Interviewer: Two sequences first. The target is a bacterial DUF86 domain-containing protein: MELLQKLKLLEENISILENIKEHVKLEDITANKRYEWELRYGLFESIQIIIDVSCKVTSYYNLGNPKNYRECIELLGKFNYINASHIKKYISMIGLRNLLIHEYATIDSEKLYDFLNSIDDFKNFIEEIRSNI
The starting antibody Fv, numbered sequentially along each chain, is: VH: EVQLQESGPSLVKPSQTLSLTCSVTGDSITNNKRSWIRKFPGNKLEYMGYIRNPRNLYYHPSLKSRISITRDTSKNQYYLQLNSVTTEDTATYYCARASADYWGQGTSVTVSS VL: DIVLTQSPATLSVTPGDSVSLSCRASQSAFSLLHWYQQKSHESPRLLIKYKSTLESGIPSRFSGSGSGTDFTLSINSVETEDFGMYFCQQFWEAPTTFGGGTKLEIK

Backbone model:
């Protein structure tokens, strides 16, 4: 129940991010801080959901004792709850999350807009989790 | 070359227990969820449940009181047990992997006195 | 439970025709819908996974599309080996459910 609610929020975020990718141009992000805030928070929340789900699944199925977010994702790959070939991409999301929180002033609009390419990784995560639970 | 093969009786009497085996080659049964699916006369498919490492079980709510899915990893086999069968359990039974990318050939089971 | 309603129940076509098969969900299944083909005396075969992703080894004349409640399997230029039953399956919400099937037959 709680897991499905989190995945539903991620689906909703993906839909919003897809709309941004389709209708909002880089120059709109540069010119309108409201669009920038939407993109930043959408990416942040989506990544946070993936991390939360990863660690929740690891705990629920007793896959191990992860010390950090990275290990939650690694354990999911080890037990084939996610595709092992996607582990590096999911782990790199932790780095993006940290950039959004700690180095937000140094991310320019072009770089931020490029992170819309992570939408497919968000979709893959949902598909892989639901296929294996 | 993943292969799944169902085996078991083709005829079971009402009120008895249906027991089926899925023998798997080319893949370890601990790698993915391992499912049982049945197809009734008239082409209606029902997802019965799955077993997944470690100790993750799912049963269809309508079957929960009479279904059991187990495994023997040393034989690379998993099993379906369906108690108290009726003629309405007459179907072709399939074992399947994960996202149903591999299905067994199916085994026809008739429940009849 | 998410009920999947497939239509039409039977679709009669001539080889070379392009066709669309419908699967309608009683509530959103998002993208978590698979399409299967089952020919006479064979096991189901996965064609389309996750609404629109073509399974490895499946001809490109097959494609999937749709929204969270209305899904379509399209076959561009039907070939004689395509006749048989087609099923959709959702796995967003337990219990996992299948549609009633569409029979694709030669006209």
């Amino acid at each position: 129940m709680e897991l499905l609610q989190k995945l539903k929020l991620l689906e909703e975020n993906i839909s919003i991010l897809e709309n941004i990718k389709e209708h909002v141009k880089l120059e709109d992000i540069t010119a309108n801080k409201r669009y920038e805030w939407e993109l930043r928070y959408g990416l942040f929340e989506s990544i946070q959901i993936i991390i939360d789900v990863s660690c929740k699944v690891t705990s629920y199925y007793n896959l191990g004792n992860p010390k950090n977010y990275r290990e939650c994702i690694e354990l999911l790959g080890k037990f084939n709850y996610i595709n092992a070939s996607h582990i590096k991409k999911y782990i790199s999301m932790i780095g993006l999350r940290n950039l959004l929180i700690h180095e937000y002033a140094t991310i320019d609009s072009e770089k931020l807009y490029d992170f819309l390419n992570s939408i497919d990784d968000f979709k893959n995560f949902i598909e892989e989790i639901r296929s294996n639970i | 070359e993943v292969q799944l093969q169902e085996s078991g009786p083709s005829l079971v009497k009402p009120s008895q227990t249906l027991s089926l085996t899925c023998s798997v080659t080319g893949d370890s049964i601990t790698n993915n969820k391992r499912s049982w699916i049945r197809k009734f006369p008239g082409n209606k498919l029902e997802y019965m449940g799955y077993i997944r490492n470690p100790r993750n079980l799912y049963y269809h709510p309508s079957l929960k009181s009479r279904i059991s899915i187990t495994r023997d990893t040393s034989k690379n086999q998993y099993y379906l047990q369906l108690n108290s069968v009726t003629t309405e359990d007459t179907a072709t039974y399939y074992c399947a992997r994960a996202s149903a990318d591999y299905w067994g050939q199916g085994t026809s089971v008739t429940v009849s006195s | 439970d998410i009920v999947l309603t497939q239509s039409p129940a039977t679709l009669s076509v001539t080889p070379g025709d392009s066709v669309s098969l419908s699967c309608r969900a009683s509530q959103s299944a998002f993208s978590l819908l698979h399409w299967y083909q089952q020919k006479s005396h064979e096991s189901p075969r996965l064609l389309i996974k996750y609404k629109s992703t073509l399974e490895s080894g499946i001809p490109s004349r097959f494609s999937g599309s749709g929204s969270g409640t209305d899904f379509t399997l399209s076959i561009n230029s039907v070939e004689t080996e395509d006749f048989g039953m087609y099923f959709c399956q959702q796995f967003w919400e337990a219990p996992t459910t299948f549609g009633g099937g569409t029979k694709l037959e030669i006209k």
Where does the binder sit?

Designer: On a patch of the target built from helix residues, including L4, K8, E11, E127 and R130, and from loops around N62, L63, F79, N80 and Y81, plus the chain's end at I133. VH mostly covers the loops and VL the helices. Everything said here about structure or binding is calculated, not measured, and whether any of these designs really binds is unknown.

Interviewer: The starting design is the first template. One variant carries R to I at position 52 in VH, with F to D at position 30 and E to P at position 93 in VL. Does it compromise binding relative to the template?

Designer: In the template, VH R52 hydrogen-bonds to the backbone of the target's F79 and N80 and packs against Y81 and N132. VL F30 packs on E11, and VL E93 only grazes R130. Yes, the variant is predicted to compromise binding, by a large margin, so the template stays. The model gives no reliable pose, so new contacts can't be read. One plausible factor is that isoleucine cannot make R52's hydrogen bonds.

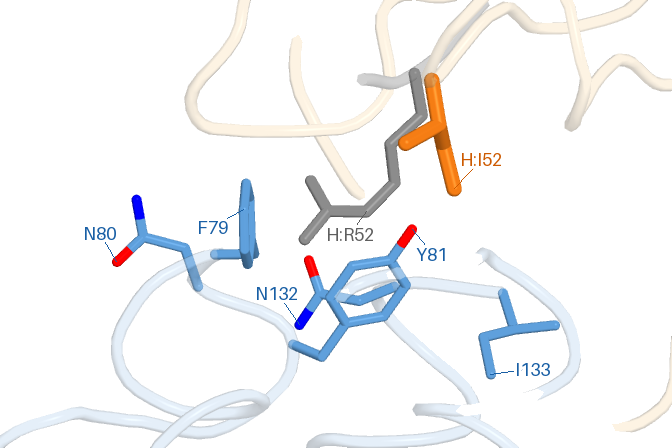
VH R52 to I, shown on the earlier pose with target residues F79, N80, Y81, N132 and I133. Throughout, dashed lines are the polar contacts of just the one model drawn; the text counts only contacts that most of the models share.

Interviewer: What's the likely effect of K to N at position 33 and P to F at position 54 in VH, combined with L to Y at position 32 in VL?

Designer: VH K33 hydrogen-bonds to the backbone of the target's S131 and I133, VH P54 packs on L63, and VL L32 sits against E127 and R130. The likely effect is a large loss in binding, and the template is kept. Again the predicted complex is too uncertain to interpret. Asparagine is shorter than lysine and may not reach the same backbone, but the three edits can't be separated.

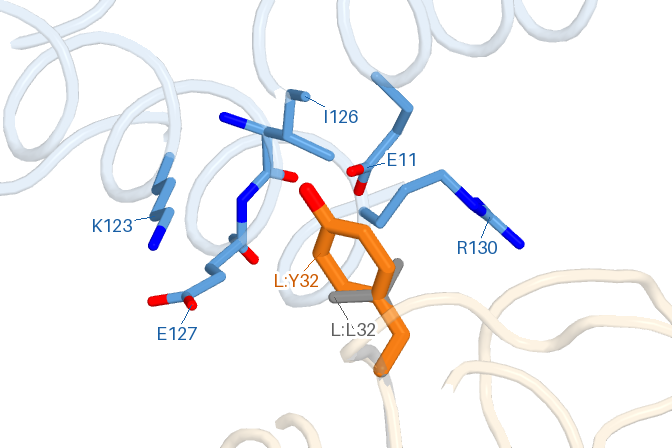
VL L32 to Y, shown on the earlier pose with target residues E11, K123, I126, E127 and R130.

Interviewer: Explain what N to V at position 31 in VH and S to I at position 31 in VL do to binding.

Designer: Both old residues make only slight contact: VH N31 with the target's N80, VL S31 with E11 and E127. Together the edits are expected to impair binding badly, and the template doesn't change. No dependable interface comes out of the model. Both edits put a greasy side chain beside polar target residues, which may be part of the problem.

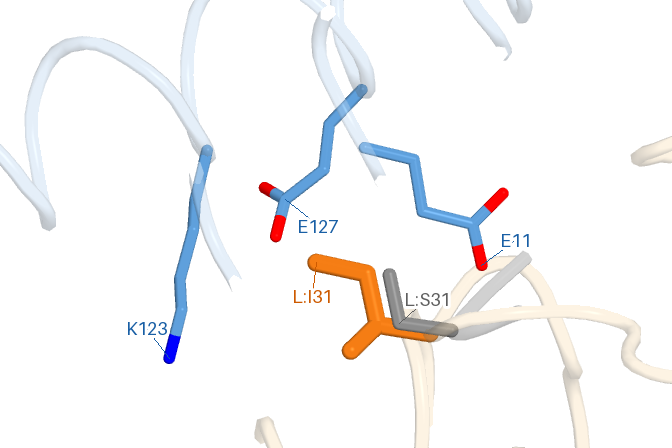
VL S31 to I, with target residues E11, K123 and E127.

Interviewer: Next, Y to K at position 50 and R to L at position 52 in VH, with W to I at position 92 in VL. Does this compromise binding?

Designer: VH Y50 packs on the target's I133, and R52 holds the F79 and N80 backbone as before. VL W92 is a broad anchor, packing on L4, L7, K8 and E11 while its own backbone hydrogen-bonds to R130. Yes, a heavy loss is predicted, and the template stands. The new residues can't be placed with confidence. Isoleucine is smaller than tryptophan and not aromatic, so it probably fills that helix surface less well, though the VH edits may matter as much.

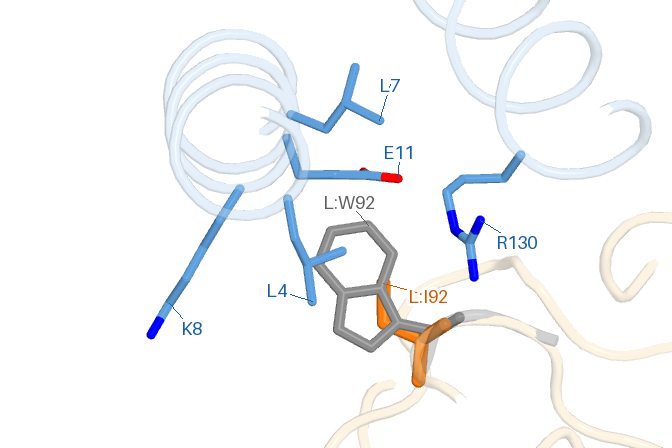
VL W92 to I, shown on the earlier pose with target residues L4, L7, K8, E11 and R130.

Interviewer: What's the likely effect of Y to R at position 50 and N to H at position 53, both in VH?

Designer: Y50 packs on the target's I133, and N53 makes a hydrogen bond to Y81 through its own backbone. A large loss in binding is likely, so the template remains. The computed pose is not trustworthy enough to show replacement contacts. Arginine's charge seems a poor match for hydrophobic I133, but histidine's share is unknown.

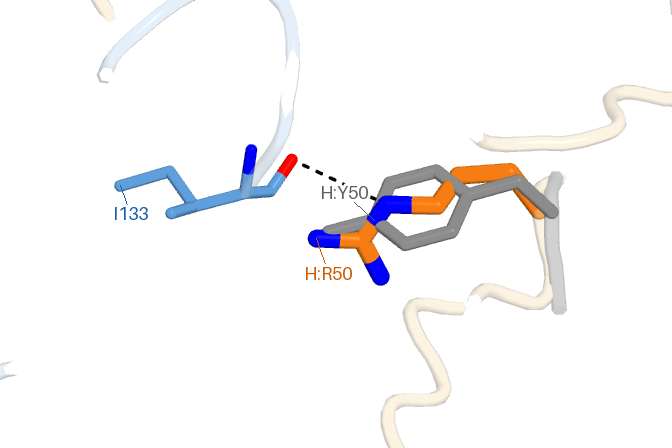
VH Y50 to R, with target residue I133.

Interviewer: Explain what Y to I at position 50 and W to D at position 92, both in VL, do to binding.

Designer: VL Y50 packs on the target's E127 and hydrogen-bonds to S131, and W92 is the anchor on L4, L7, K8 and E11. The pair is predicted to impair binding severely, and the template carries on. The new arrangement is unresolved. Aspartate is small and charged where a large aromatic ring had been, a likely handicap, while isoleucine also gives up tyrosine's hydroxyl.

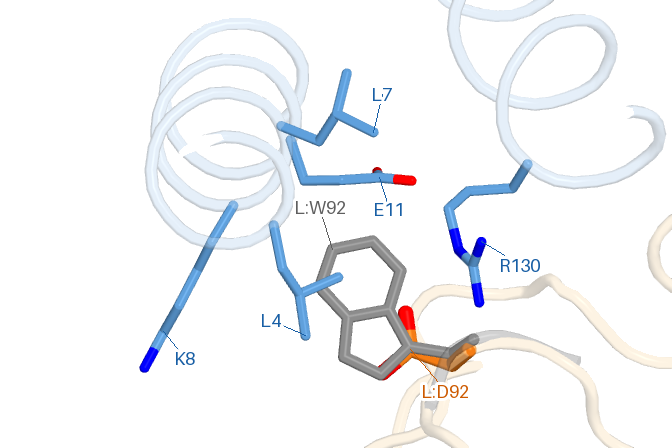
VL W92 to D, shown on the earlier pose with target residues L4, L7, K8, E11 and R130.

Interviewer: Now Y to R at position 50 in VH again, this time with F to M at position 30 and L to V at position 32 in VL. Does that compromise binding?

Designer: The old contacts are VH Y50 on the target's I133, VL F30 on E11, and VL L32 on E127 and R130. Yes, the model expects a large loss, and the template is retained. It offers no settled pose. Methionine and valine both stay hydrophobic, so the charge brought to I133 looks the more suspect, but nothing here isolates it.

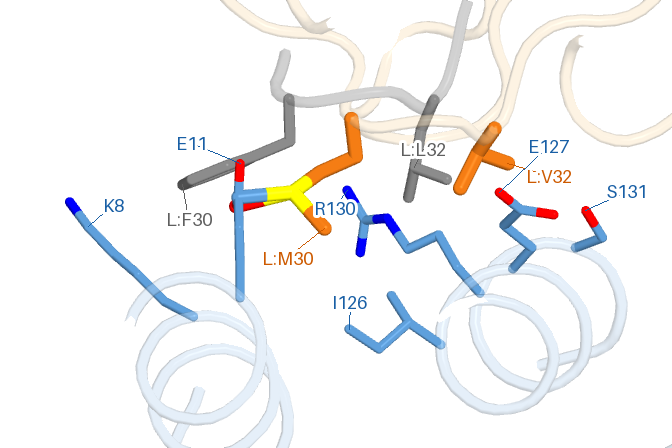
VL F30 to M and L32 to V, with target residues K8, E11, I126, E127, R130 and S131.

Interviewer: What's the likely effect of R to Y at position 52 and P to K at position 54 in VH, plus F to Y at position 91 in VL?

Designer: VH R52 grips the F79 and N80 backbone, and P54 packs on the target's L63. VL F91 packs on R130 and S131 and hydrogen-bonds to R130 through its backbone. The likely effect is a large loss in binding, with no change of template. The interface can't be modelled with confidence. Tyrosine lacks arginine's positive charge and lysine sets a charge near L63. Either could hurt.

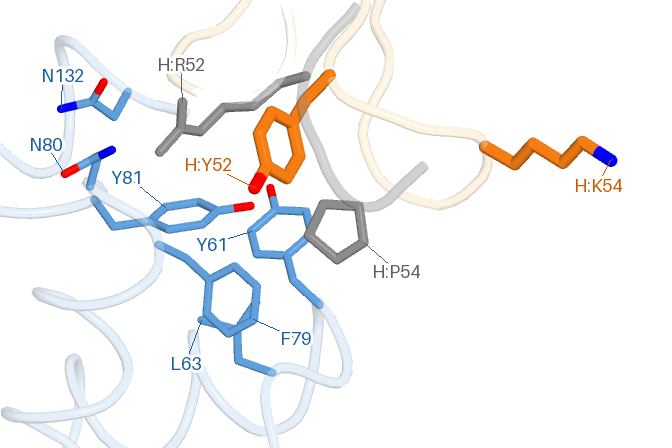
VH R52 to Y and P54 to K, shown on the earlier pose with target residues Y61, L63, F79, N80, Y81 and N132.

Interviewer: Explain what N to S at position 53 in VH and F to L at position 30 in VL do to binding.

Designer: VH N53 hydrogen-bonds to the target's Y81 through its backbone, and VL F30 packs on E11. The pair is predicted to enhance binding by a large margin, so this variant becomes the new template. S53 now only brushes Y81, and L30 still packs on E11. VH K33 shifts its hydrogen bond from the S131 backbone to that of R130, while Y50 loses I133 and P54 loses L63. These contacts don't explain so large a gain, and neither edit can claim it alone.

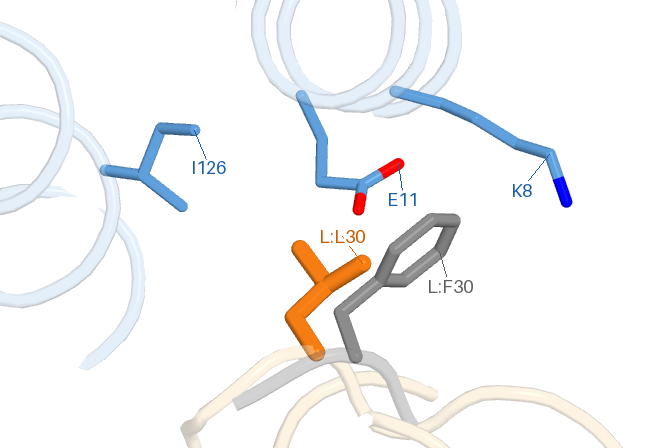
VL F30 to L, with target residues K8, E11 and I126.

Interviewer: Starting from that template, the edits are R to K at position 52 and D to Y at position 101 in VH, and A to K at position 94 in VL. Does the variant compromise binding?

Designer: VH R52 now hydrogen-bonds to the target's N132 as well as to the F79 and N80 backbone. VH D101 has no steady contact, and VL A94 just grazes R130. No, it's a predicted improvement, a clear one, and this is the next template. K52 keeps all of R52's contacts. K94 gains a hydrogen bond to the I133 backbone, despite sitting near like-charged R130. That new bond may help, but the edits arrive together.

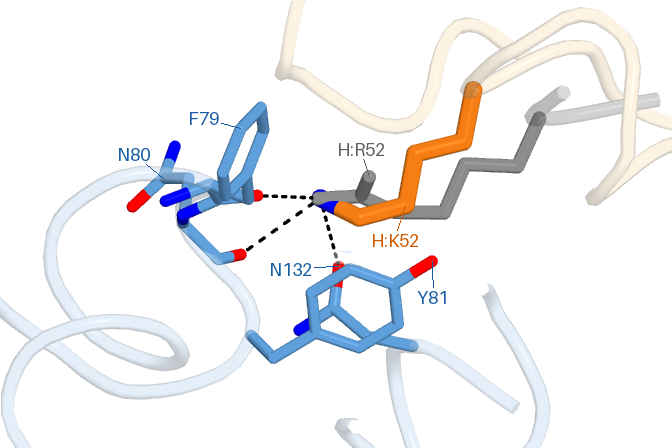
VH R52 to K, with target residues F79, N80, Y81 and N132.

Interviewer: What's the likely effect of three VL edits: S to P at position 31, F to E at position 91 and E to D at position 93?

Designer: In this template S31 hydrogen-bonds to the target's E11 through both backbone and side chain. F91 packs on E127 and R130, and E93 touches R130 lightly. A large loss in binding is likely, and the template holds. P31 packs on E11 but makes neither hydrogen bond. E91 keeps only a backbone hydrogen bond to R130, and D93 makes slight contact with L4 and R130. Losing the polar link to E11 probably costs something, as may losing F91's packing.

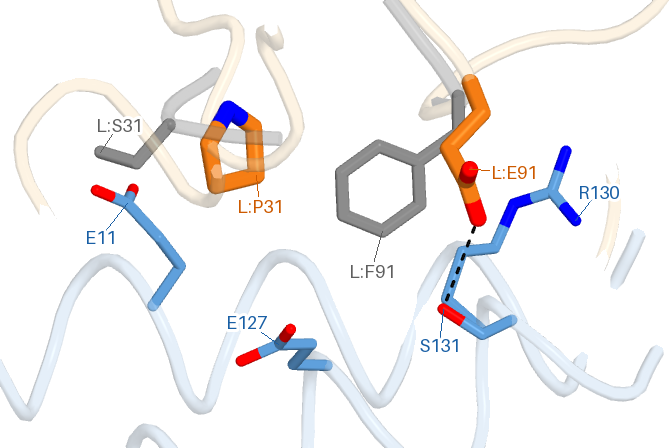
VL S31 to P and F91 to E, with target residues E11, E127, R130 and S131.

Interviewer: Explain what N to K at position 32, K to R at position 52 and R to G at position 55, all in VH, do to binding.

Designer: N32 hydrogen-bonds to the target's N80, K52 holds the F79 and N80 backbone and N132, and R55 packs on N62. Together the edits are expected to impair binding strongly, so the template is unchanged. K32 makes only slight contacts, and G55 has none that last. R52 still reaches the F79 backbone and adds Y81, but loses N80 and N132. The likeliest reason is this combined loss of polar contacts with the loops.

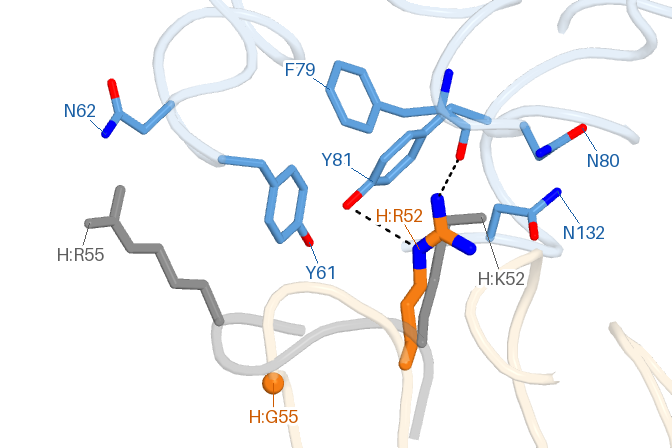
VH K52 to R and R55 to G, with target residues Y61, N62, F79, N80, Y81 and N132.

Interviewer: Does Y to F at position 50 in VH, together with S to I at position 31 in VL, compromise binding?

Designer: VH Y50 now makes only light contact with the target's N132 and I133, while VL S31 has its two hydrogen bonds to E11. Yes, a large loss is predicted, and the template stays put. F50 still grazes I133, but I31 has no steady contact. VL K51 forms a salt bridge with E11, which evidently doesn't compensate in the model. Isoleucine's side chain can't hydrogen-bond to E11, a probable weakness.

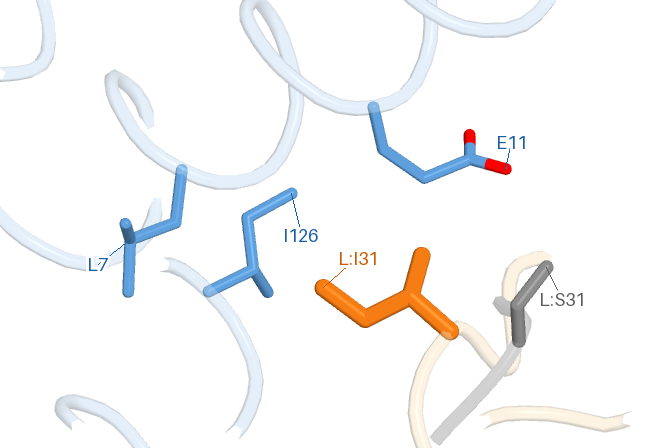
VL S31 to I, with target residues L7, E11 and I126.

Interviewer: What's the likely effect of Y to D at position 50 and E to G at position 93, both in VL?

Designer: Y50 hydrogen-bonds to the target's E11 and packs on K123, I126 and E127, while E93 barely meets R130. Expect a large loss in binding, with the template kept. No confident contacts emerge for the new residues. Aspartate would bring negative charge close to E11 and E127, which plausibly repels, though glycine's part is untested.

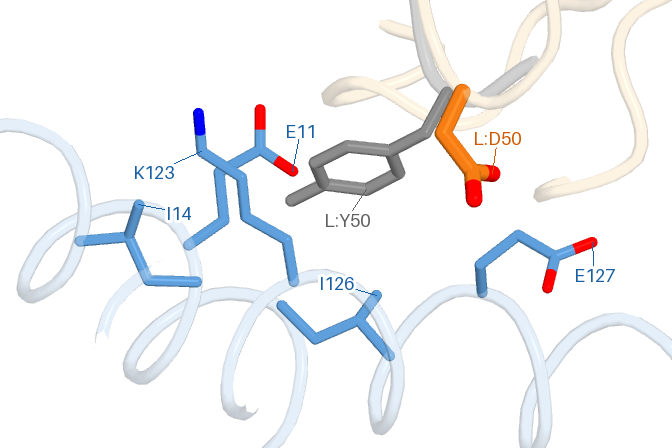
VL Y50 to D, shown on the earlier pose with target residues E11, I14, K123, I126 and E127.

Interviewer: Explain what N to H at position 32 and S to A at position 99, both in VH, do to binding.

Designer: N32 hydrogen-bonds to the target's N80, and S99 has no steady contact. The pair is predicted to enhance binding clearly, and the variant becomes the template. H32 packs on N80 instead, and A99 lightly meets E127 and S131. P54 now packs on L63 and F79, though K52 gives up its hydrogen bond to N132. The extra packing may outweigh that loss, but the two edits aren't separated.

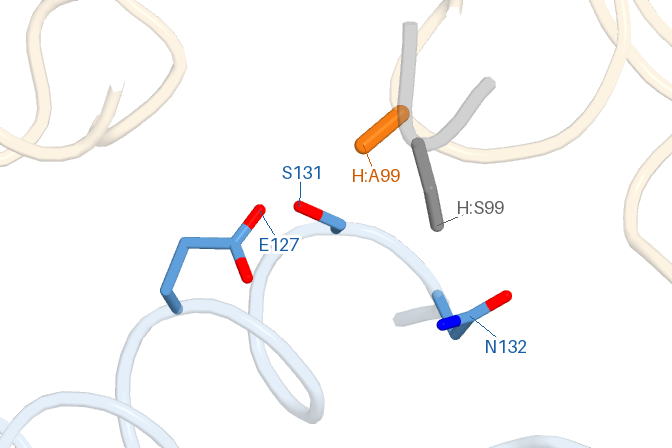
VH S99 to A, with target residues E127, S131 and N132.

Interviewer: Three VL edits now: L to I at position 32, H to K at position 34 and W to R at position 92. Do they compromise binding?

Designer: L32 packs on the target's I126 and R130, H34 on E127, and W92 on L4, K8 and R130. Yes, a large loss is predicted, and the template survives. I32 packs on E11 and R130, and K34 gains a salt bridge with E127. R92 gains one with E11 and keeps its backbone hydrogen bond, but lies close to K8 and R130. That positive charge beside two others is a likely penalty.

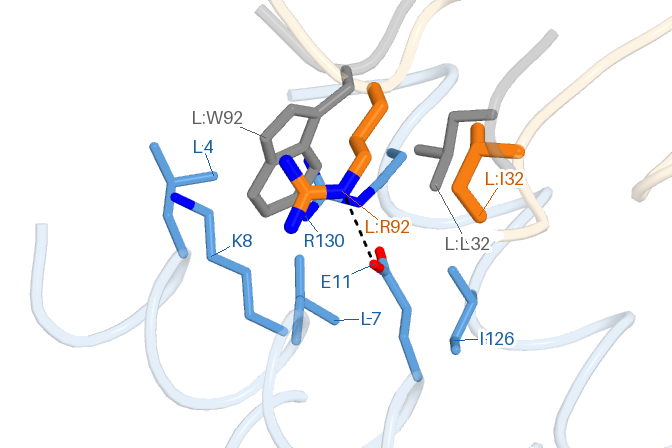
VL L32 to I and W92 to R, with target residues L4, L7, K8, E11, I126 and R130.

Interviewer: What's the likely effect of N to G at position 56 and Y to H at position 101, both in VH?

Designer: N56 packs on the target's Y61 and hydrogen-bonds to Y81 and the N132 backbone, while Y101 has no steady contact. A loss in binding is likely, plain rather than large, and the template is kept. G56 merely brushes Y61, and H101 still touches nothing steadily. Glycine has no side chain to make N56's hydrogen bonds, which probably accounts for some of the loss.

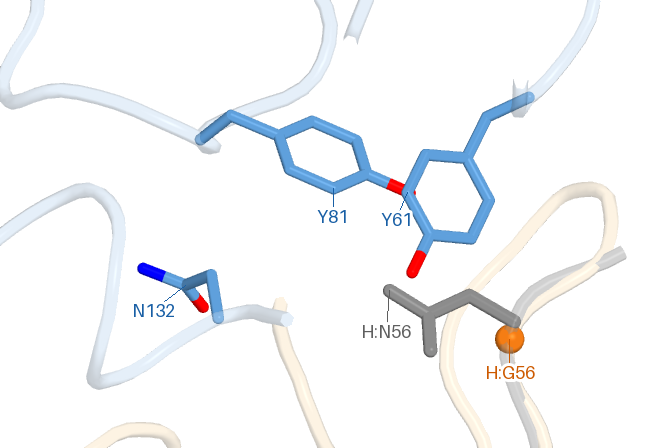
VH N56 to G, with target residues Y61, Y81 and N132.

Interviewer: So which design ends up best?

Designer: The variant with H32 and A99 in VH, which also carries K52, S53 and Y101 in VH and L30 and K94 in VL. It is predicted to bind far better than the starting design.
Final design: VH: EVQLQESGPSLVKPSQTLSLTCSVTGDSITNHKRSWIRKFPGNKLEYMGYIKSPRNLYYHPSLKSRISITRDTSKNQYYLQLNSVTTEDTATYYCARAAAYYWGQGTSVTVSS VL: DIVLTQSPATLSVTPGDSVSLSCRASQSALSLLHWYQQKSHESPRLLIKYKSTLESGIPSRFSGSGSGTDFTLSINSVETEDFGMYFCQQFWEKPTTFGGGTKLEIK

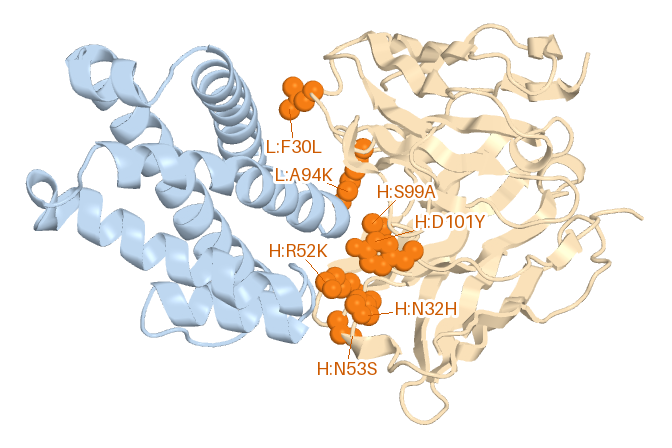
The whole final complex, with the target in pale blue, the binder in pale orange and the side chains that differ from the start as orange spheres.

Interviewer: What does this target want from a binder?

Designer: On the loops, the predictions favor a long, positively charged side chain at VH 52 that hydrogen-bonds to the F79 and N80 backbone. Lysine does this in the best design, whereas I, L and Y all appear in losing variants. VH N56 adds polar contacts to Y81 and N132, and VH K33 reaches the S131 backbone. P54 suits L63 and F79; neither F nor K there appears in a winning variant.

On the helices, they favor a large aromatic at VL 92, since I, D and R all coincide with large losses. VL Y50 and F91 add aromatic packing around E127, and L32 packs on I126 and R130. VL 30 accepts leucine against K8 and E11, and S31 offers E11 small, polar contacts that I and P don't replace.

Avoid charge facing I133 or L63, and acids near E11 and E127. Be wary of extra positive charge near K8 and R130, though K94 is tolerated beside R130 while hydrogen-bonding to the I133 backbone. Most edits were tried in groups, so these are leanings, not proven rules for single positions.